Scientist: The target is an endonuclease from Bifidobacteriaceae, and the surface in question is a stretch of strands bordered by helices and loops. The binder meant to cover it is a 71-residue minibinder.

Target sequence: MIAGIGCDVVNVADFAQQMQDGNGWRSLFSTRELRQCAMRANAKNDSQAIHIAARWAGKEAVIKAWCEAMSTLGLQYPYTLDNTPWASIEILDDSHGCPSVLLSEDVNQKLLESLHAPEATNPQEFASVNRVDGIYGVDGVNRPNWHVSLSHDGLVQNSSAIALAFVVLELREF

Starting binder: MAKLYYSGSQFVLEMEKDGKEYEFWYDAEDDLWSVVIDDEDIDINDVKKKPEYRKVFKEAEKILKEKIKKR

This is the structural model for those sequences.
């Protein structure tokens, strides 16, 4: 079942300017995200800013898909703009070189809680259910599955470059 | 202390041991490991051969196998 869809577009020249204005942007990404962006830029002989912008678009698209799912369920998205753990919402190439979404254990826990909050009346009881059968969840519980596609086009030097991400949050039933 | 990141069949286990930072990447569908140590990609076969890396890798395998065995 598709629970939510998110899309985001980033102007790469504007993003690159923000990166040059200071180092605050680094906290939005994990060390391994930045490492992969550098490797991609070197392999393609292009700008790291394009690859970082694409991952930023991916993170924003993840939040949009999650927020849509919460809105459709009549539930509340668990973070605010100020406390969203951006570095723990990773857009990384998998073992096949395809973009994927990786969430920290804490963010995964928040995702599962947000998707099942109406059925939990005791936070401690809810936490026990989510940890009983490990990372993949419990039989009879909806399992979140993320899909992401990234694209970019244009030239950074003339402000025509854009990066795009498209994200689907799928809930798989057992 | 180990930190785990995951989605679907993709896992990343982040560990610190003896002043080194390890990232163990595991794809459960392909049974494929890769390793980054202090931001350098290290051949998984070299990791299995060197005593200091092998010990940390065995710990990482144990942690992930316990997390996955409920599948």

How does it sit there?

Colleague: Its placement is uncertain at the start. All structures and outcomes here are computed predictions, so experiments might show something different. Each variant is compared with the parent, the best design so far.

Scientist: What does D30P do, in a binder loop?

Colleague: D30 has no reliable contacts to describe. The calculation disfavors proline. The variant's placement is also uncertain, so contacts cannot explain why.

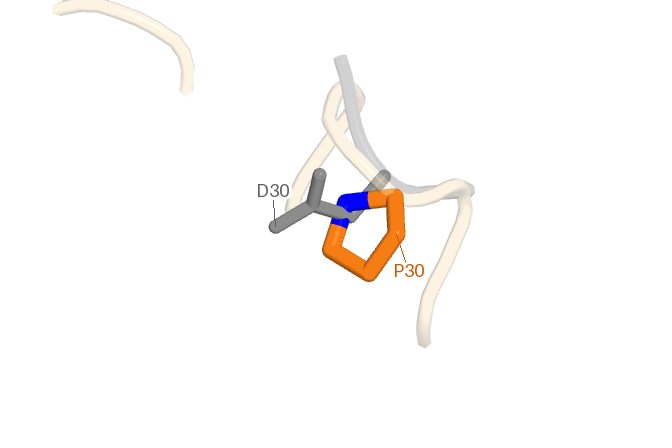
D30P, with the old binder laid onto the new pose, shows the old side chain in gray and the new in orange; target residues, blue in other close-ups, are too distant to draw. Throughout, dashed lines are the polar contacts of just the one model drawn; the text counts only contacts that most of the models share.

Scientist: And Q10Y, on the binder's second strand?

Colleague: Q10 has no established partner yet. With tyrosine the modelled interface deteriorates, and the binder remains unsettled, leaving the cause open.

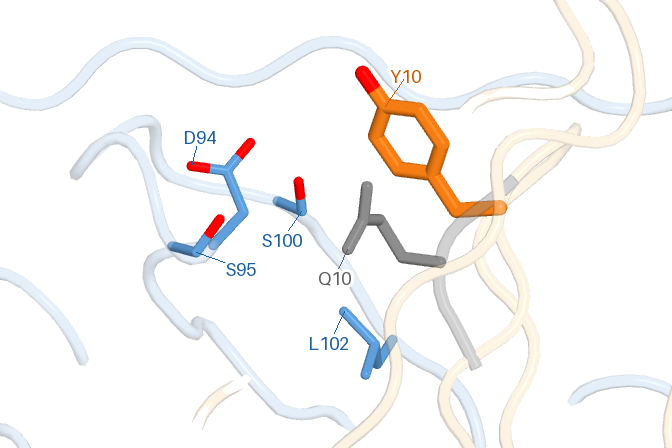
Q10Y is shown with target D94, S95, S100 and L102.

Scientist: What about the loop edit S9I?

Colleague: The serine's contacts are likewise unknown. Isoleucine is disfavored, with no dependable pose to suggest a reason.

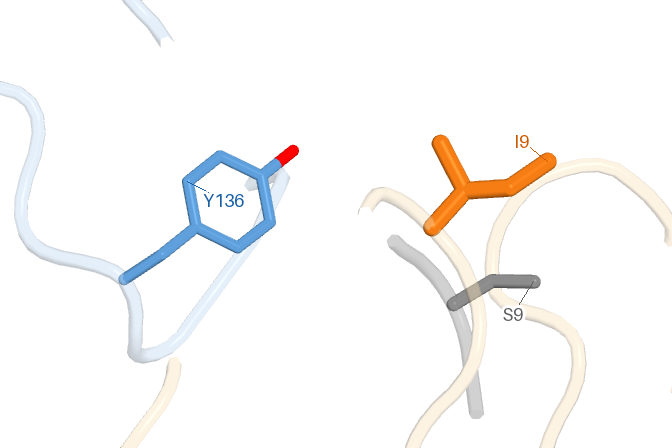
S9I is shown with target Y136.

Scientist: E23I removes a charge from the third strand. What follows?

Colleague: E23 cannot be placed against the target in this parent. The modelled interface deteriorates, again without interpretable contacts, so the starting design remains the parent.

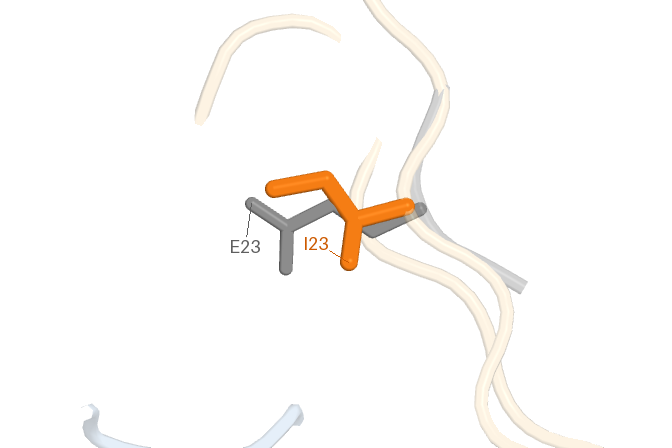
E23I is shown with the old binder laid onto the new pose and no target residue near enough to draw.

Scientist: How about Y5F, on the first strand?

Colleague: Y5 has no trustworthy contacts either. The modelled interface improves greatly, and this variant becomes the parent. The binder now has a defined position, with F5 against target R32, E90, L103 and S104. Only a hydroxyl is removed, so the site probably suits an aromatic ring but lacks room or a hydrogen-bond partner for that group.

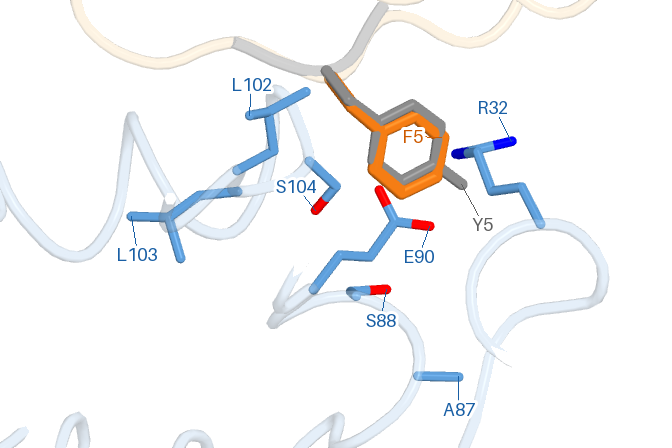
Y5F is shown with target R32, A87, S88, E90, L102, L103 and S104.

Scientist: What happens with S7L, in the loop just after that strand?

Colleague: S7 hydrogen-bonds to the backbone of target V101. Leucine is strongly disfavored, and the placement becomes uncertain. Its side chain cannot make that bond and may be too bulky so near the target's backbone.

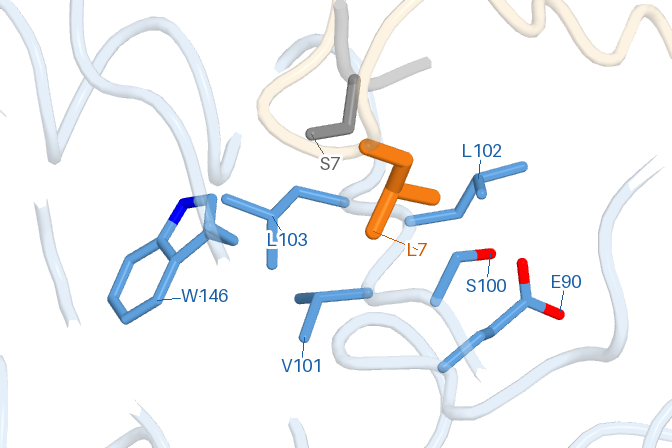
S7L, laid onto the parent's pose, is shown with target E90, S100, V101, L102, L103 and W146.

Scientist: And V12Y, on the second strand?

Colleague: V12 rests against target R32 and L102. The modelled interface deteriorates sharply, leaving no reliable pose. A large ring plausibly overfills a space that fits compact valine.

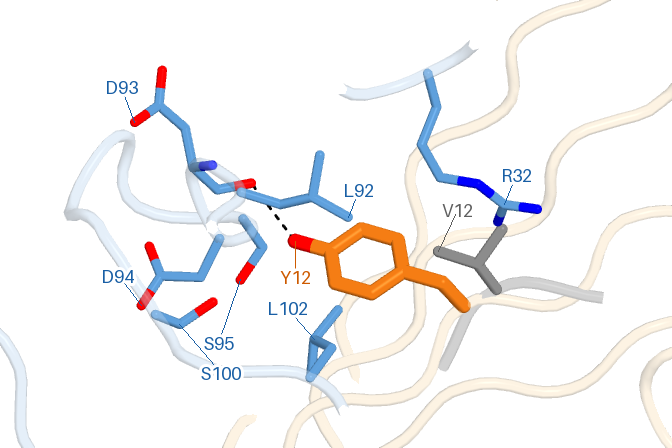
V12Y is shown with target R32, L92, D93, D94, S95, S100 and L102.

Scientist: What does S7G do?

Colleague: It removes the serine side chain that bonds to target V101. The calculation strongly favors this edit, which joins Y5F in the parent. G7 only grazes target V101 and L102. The hydrogen bond is evidently dispensable; glycine may relieve crowding or let the loop turn more easily.

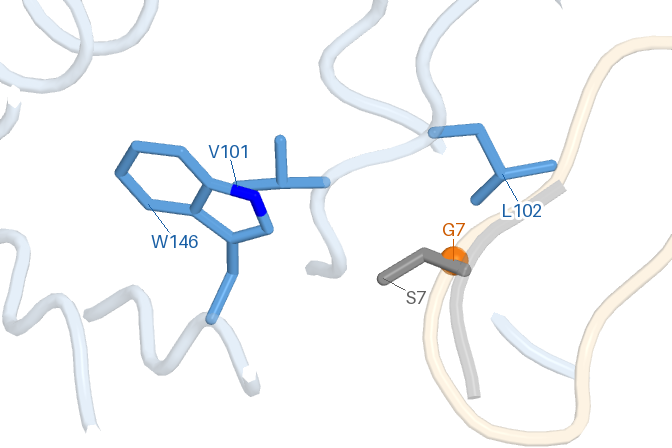
S7G is shown with target V101, L102 and W146.

Scientist: And G7F, at the same position?

Colleague: Phenylalanine replaces glycine's light contact with target V101 and L102. The modelled interface deteriorates greatly, and the binder loses its defined position. Together with leucine, this suggests there is little room for a side chain here.

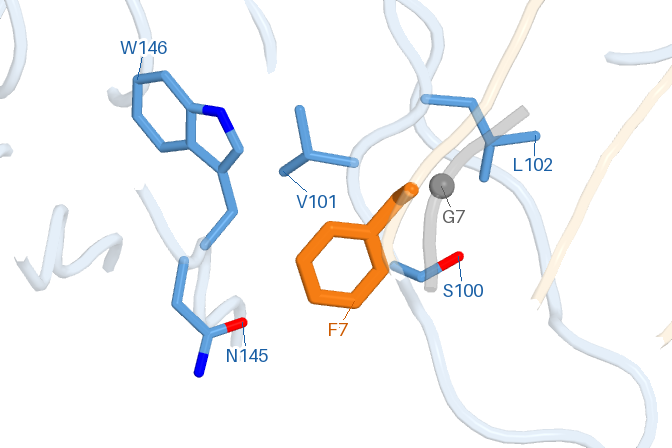
G7F is shown with target S100, V101, L102, N145 and W146.

Scientist: What about E14L, on the second strand?

Colleague: E14 lies against target R32 and forms a salt bridge with it. The modelled interface is about as good as before, and the parent stays. L14 still touches R32 without the bridge, while binder F5 and V12 lose their contacts with that arginine. Nonpolar contact from leucine might compensate, but the contacts do not fully explain the tie.

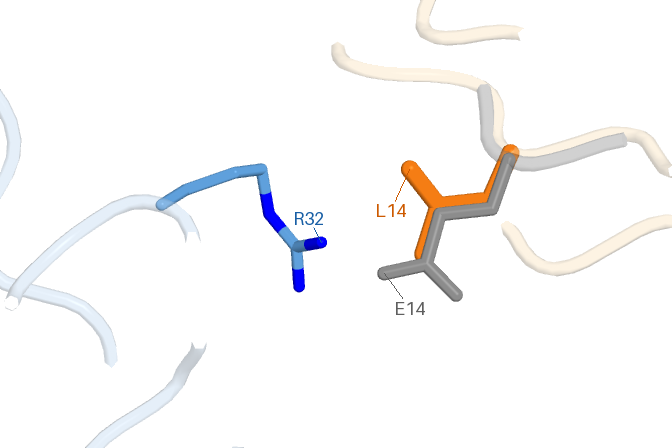
E14L is shown with target R32.

Scientist: How does Y6M fare, on the first strand?

Colleague: Y6 touches target E105 and N108, and its backbone hydrogen-bonds to N108 and to the backbone of L103. Methionine is disfavored. It keeps these contacts except the bond to N108, so the ring may help hold the binder's backbone in position.

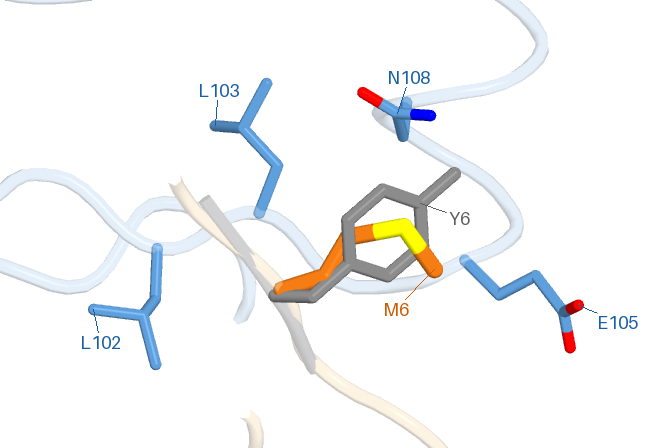
Y6M is shown with target L102, L103, E105 and N108.

Scientist: And next door, F5E?

Colleague: F5 nestles among target R32, E90, L103 and S104. The calculation heavily disfavors glutamate, and no dependable placement remains. Losing the ring while bringing a negative charge near E90 likely outweighs any attraction to R32.

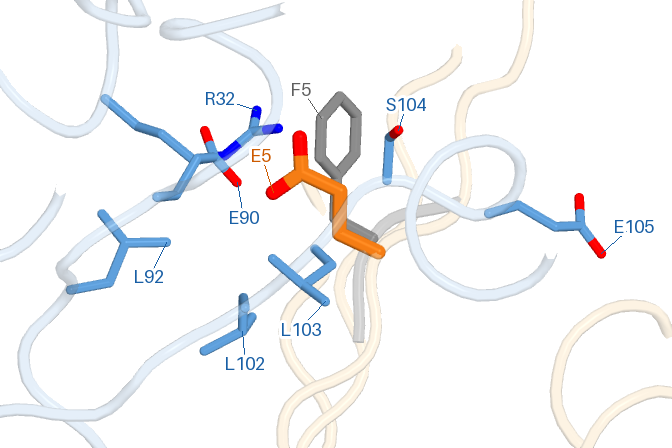
F5E, laid onto the parent's pose, is shown with target R32, E90, L92, L102, L103, S104 and E105.

Scientist: D39E lengthens an acidic loop residue. What results?

Colleague: D39 forms a salt bridge with target R35. The modelled interface is essentially unchanged, so the parent keeps aspartate. E39 makes the same bridge, suggesting that this pairing tolerates either length.

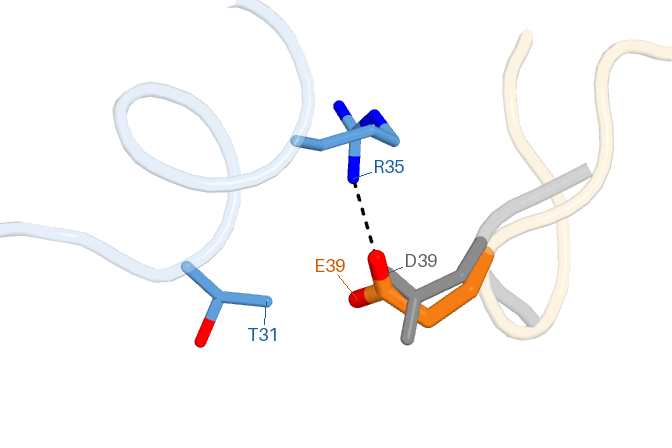
D39E is shown with target T31 and R35.

Scientist: What does V12M do?

Colleague: It replaces the valine touching target R32 and L102. Methionine is strongly disfavored. The binder shifts, and M12 keeps only R32. Binder Q10 loses L102, E14 no longer lies against R32, W25 trades R32 for L102, and D39 settles against target R35. As with tyrosine, a larger side chain seems to disturb a close fit.

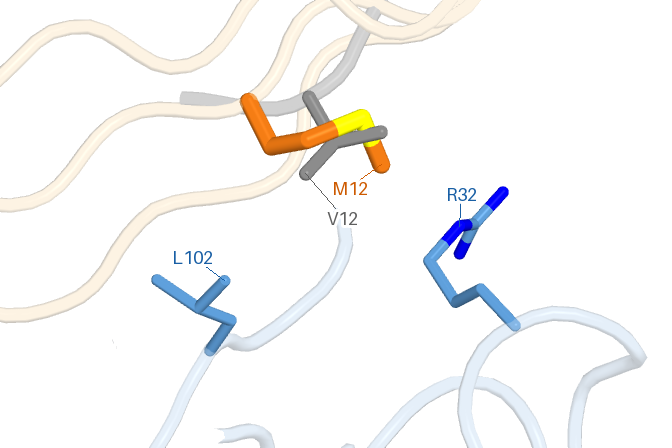
V12M is shown with target R32 and L102.

Scientist: And the loop edit G8N?

Colleague: G8 makes no consistent contact with the target. With asparagine the modelled interface improves, and the edit is carried forward. N8 touches target N145 and W146, hydrogen-bonding to N145 and to the backbone of W146. Its short amide probably supplies a polar anchor that glycine lacks.

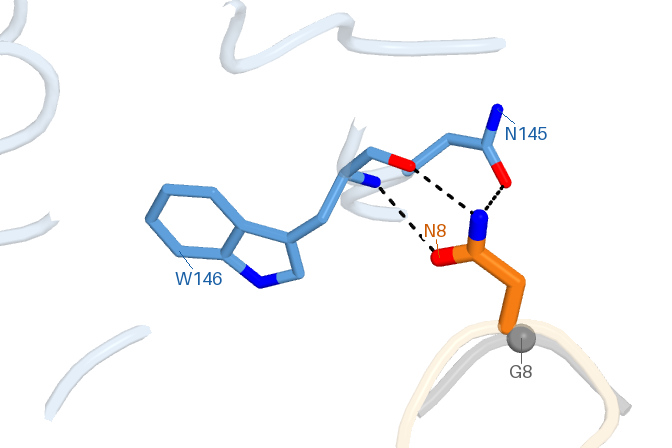
G8N is shown with target N145 and W146.

Scientist: What about E14Q?

Colleague: E14 still has its close contact and salt bridge with target R32. The calculation disfavors glutamine, which makes only a hydrogen bond there. Elsewhere, binder Y6 takes over L4's packing against target E105 but loses its backbone bond to N108, and binder Q10 loses target L102. Since uncharged leucine is tolerated in an earlier parent, the cost may lie in lost packing and these rearrangements more than in charge alone.

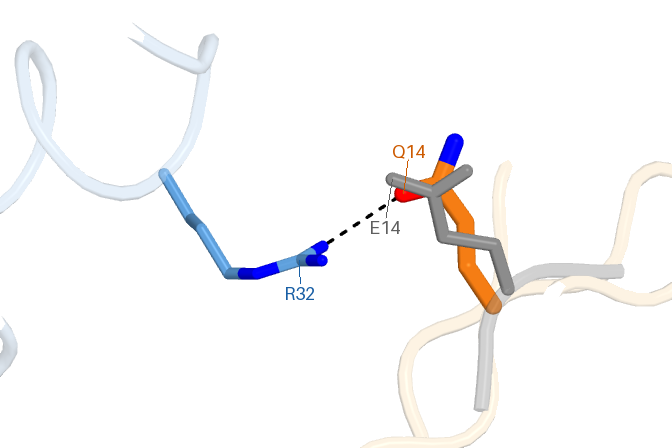
E14Q is shown with target R32.

Scientist: Which design comes out best overall?

Colleague: Y5F/S7G/G8N, which is strongly favored over the start and has a confidently predicted interface.

Its sequence is: MAKLFYGNSQFVLEMEKDGKEYEFWYDAEDDLWSVVIDDEDIDINDVKKKPEYRKVFKEAEKILKEKIKKR

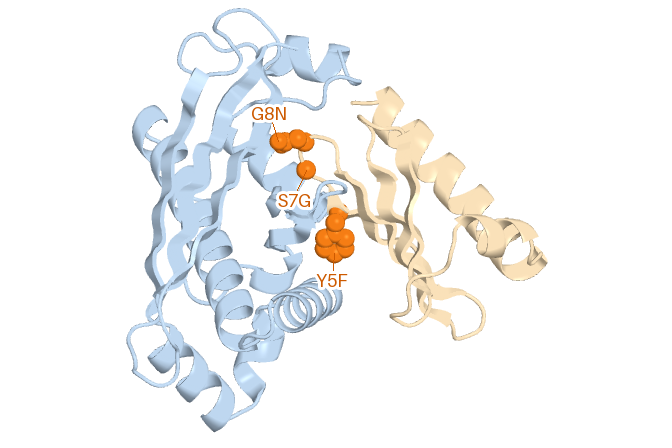
The final complex shows the target in pale blue and the binder in pale orange, with the side chains changed by Y5F/S7G/G8N as orange spheres.

Scientist: So what does this target want from a binder?

Colleague: The predictions favor a first strand that pairs with the target's backbone, binder L4 with E105 and binder Y6 with L103. They prefer phenylalanine at binder position 5, tyrosine over methionine at 6, glycine at 7, and a hydrogen-bonding asparagine at 8. Compact valine suits position 12, against target R32 and L102.

Around that core, binder E14, E23 and W25 lie against target R32, while the acids E14, E23 and D39 pair with target R32, R35 or both. Position 39 accepts either acid, and position 14 accepts leucine, though glutamine is disfavored. What the predictions most clearly argue against is a hydroxyl on the ring or an acid at position 5, and added bulk at 7 or 12.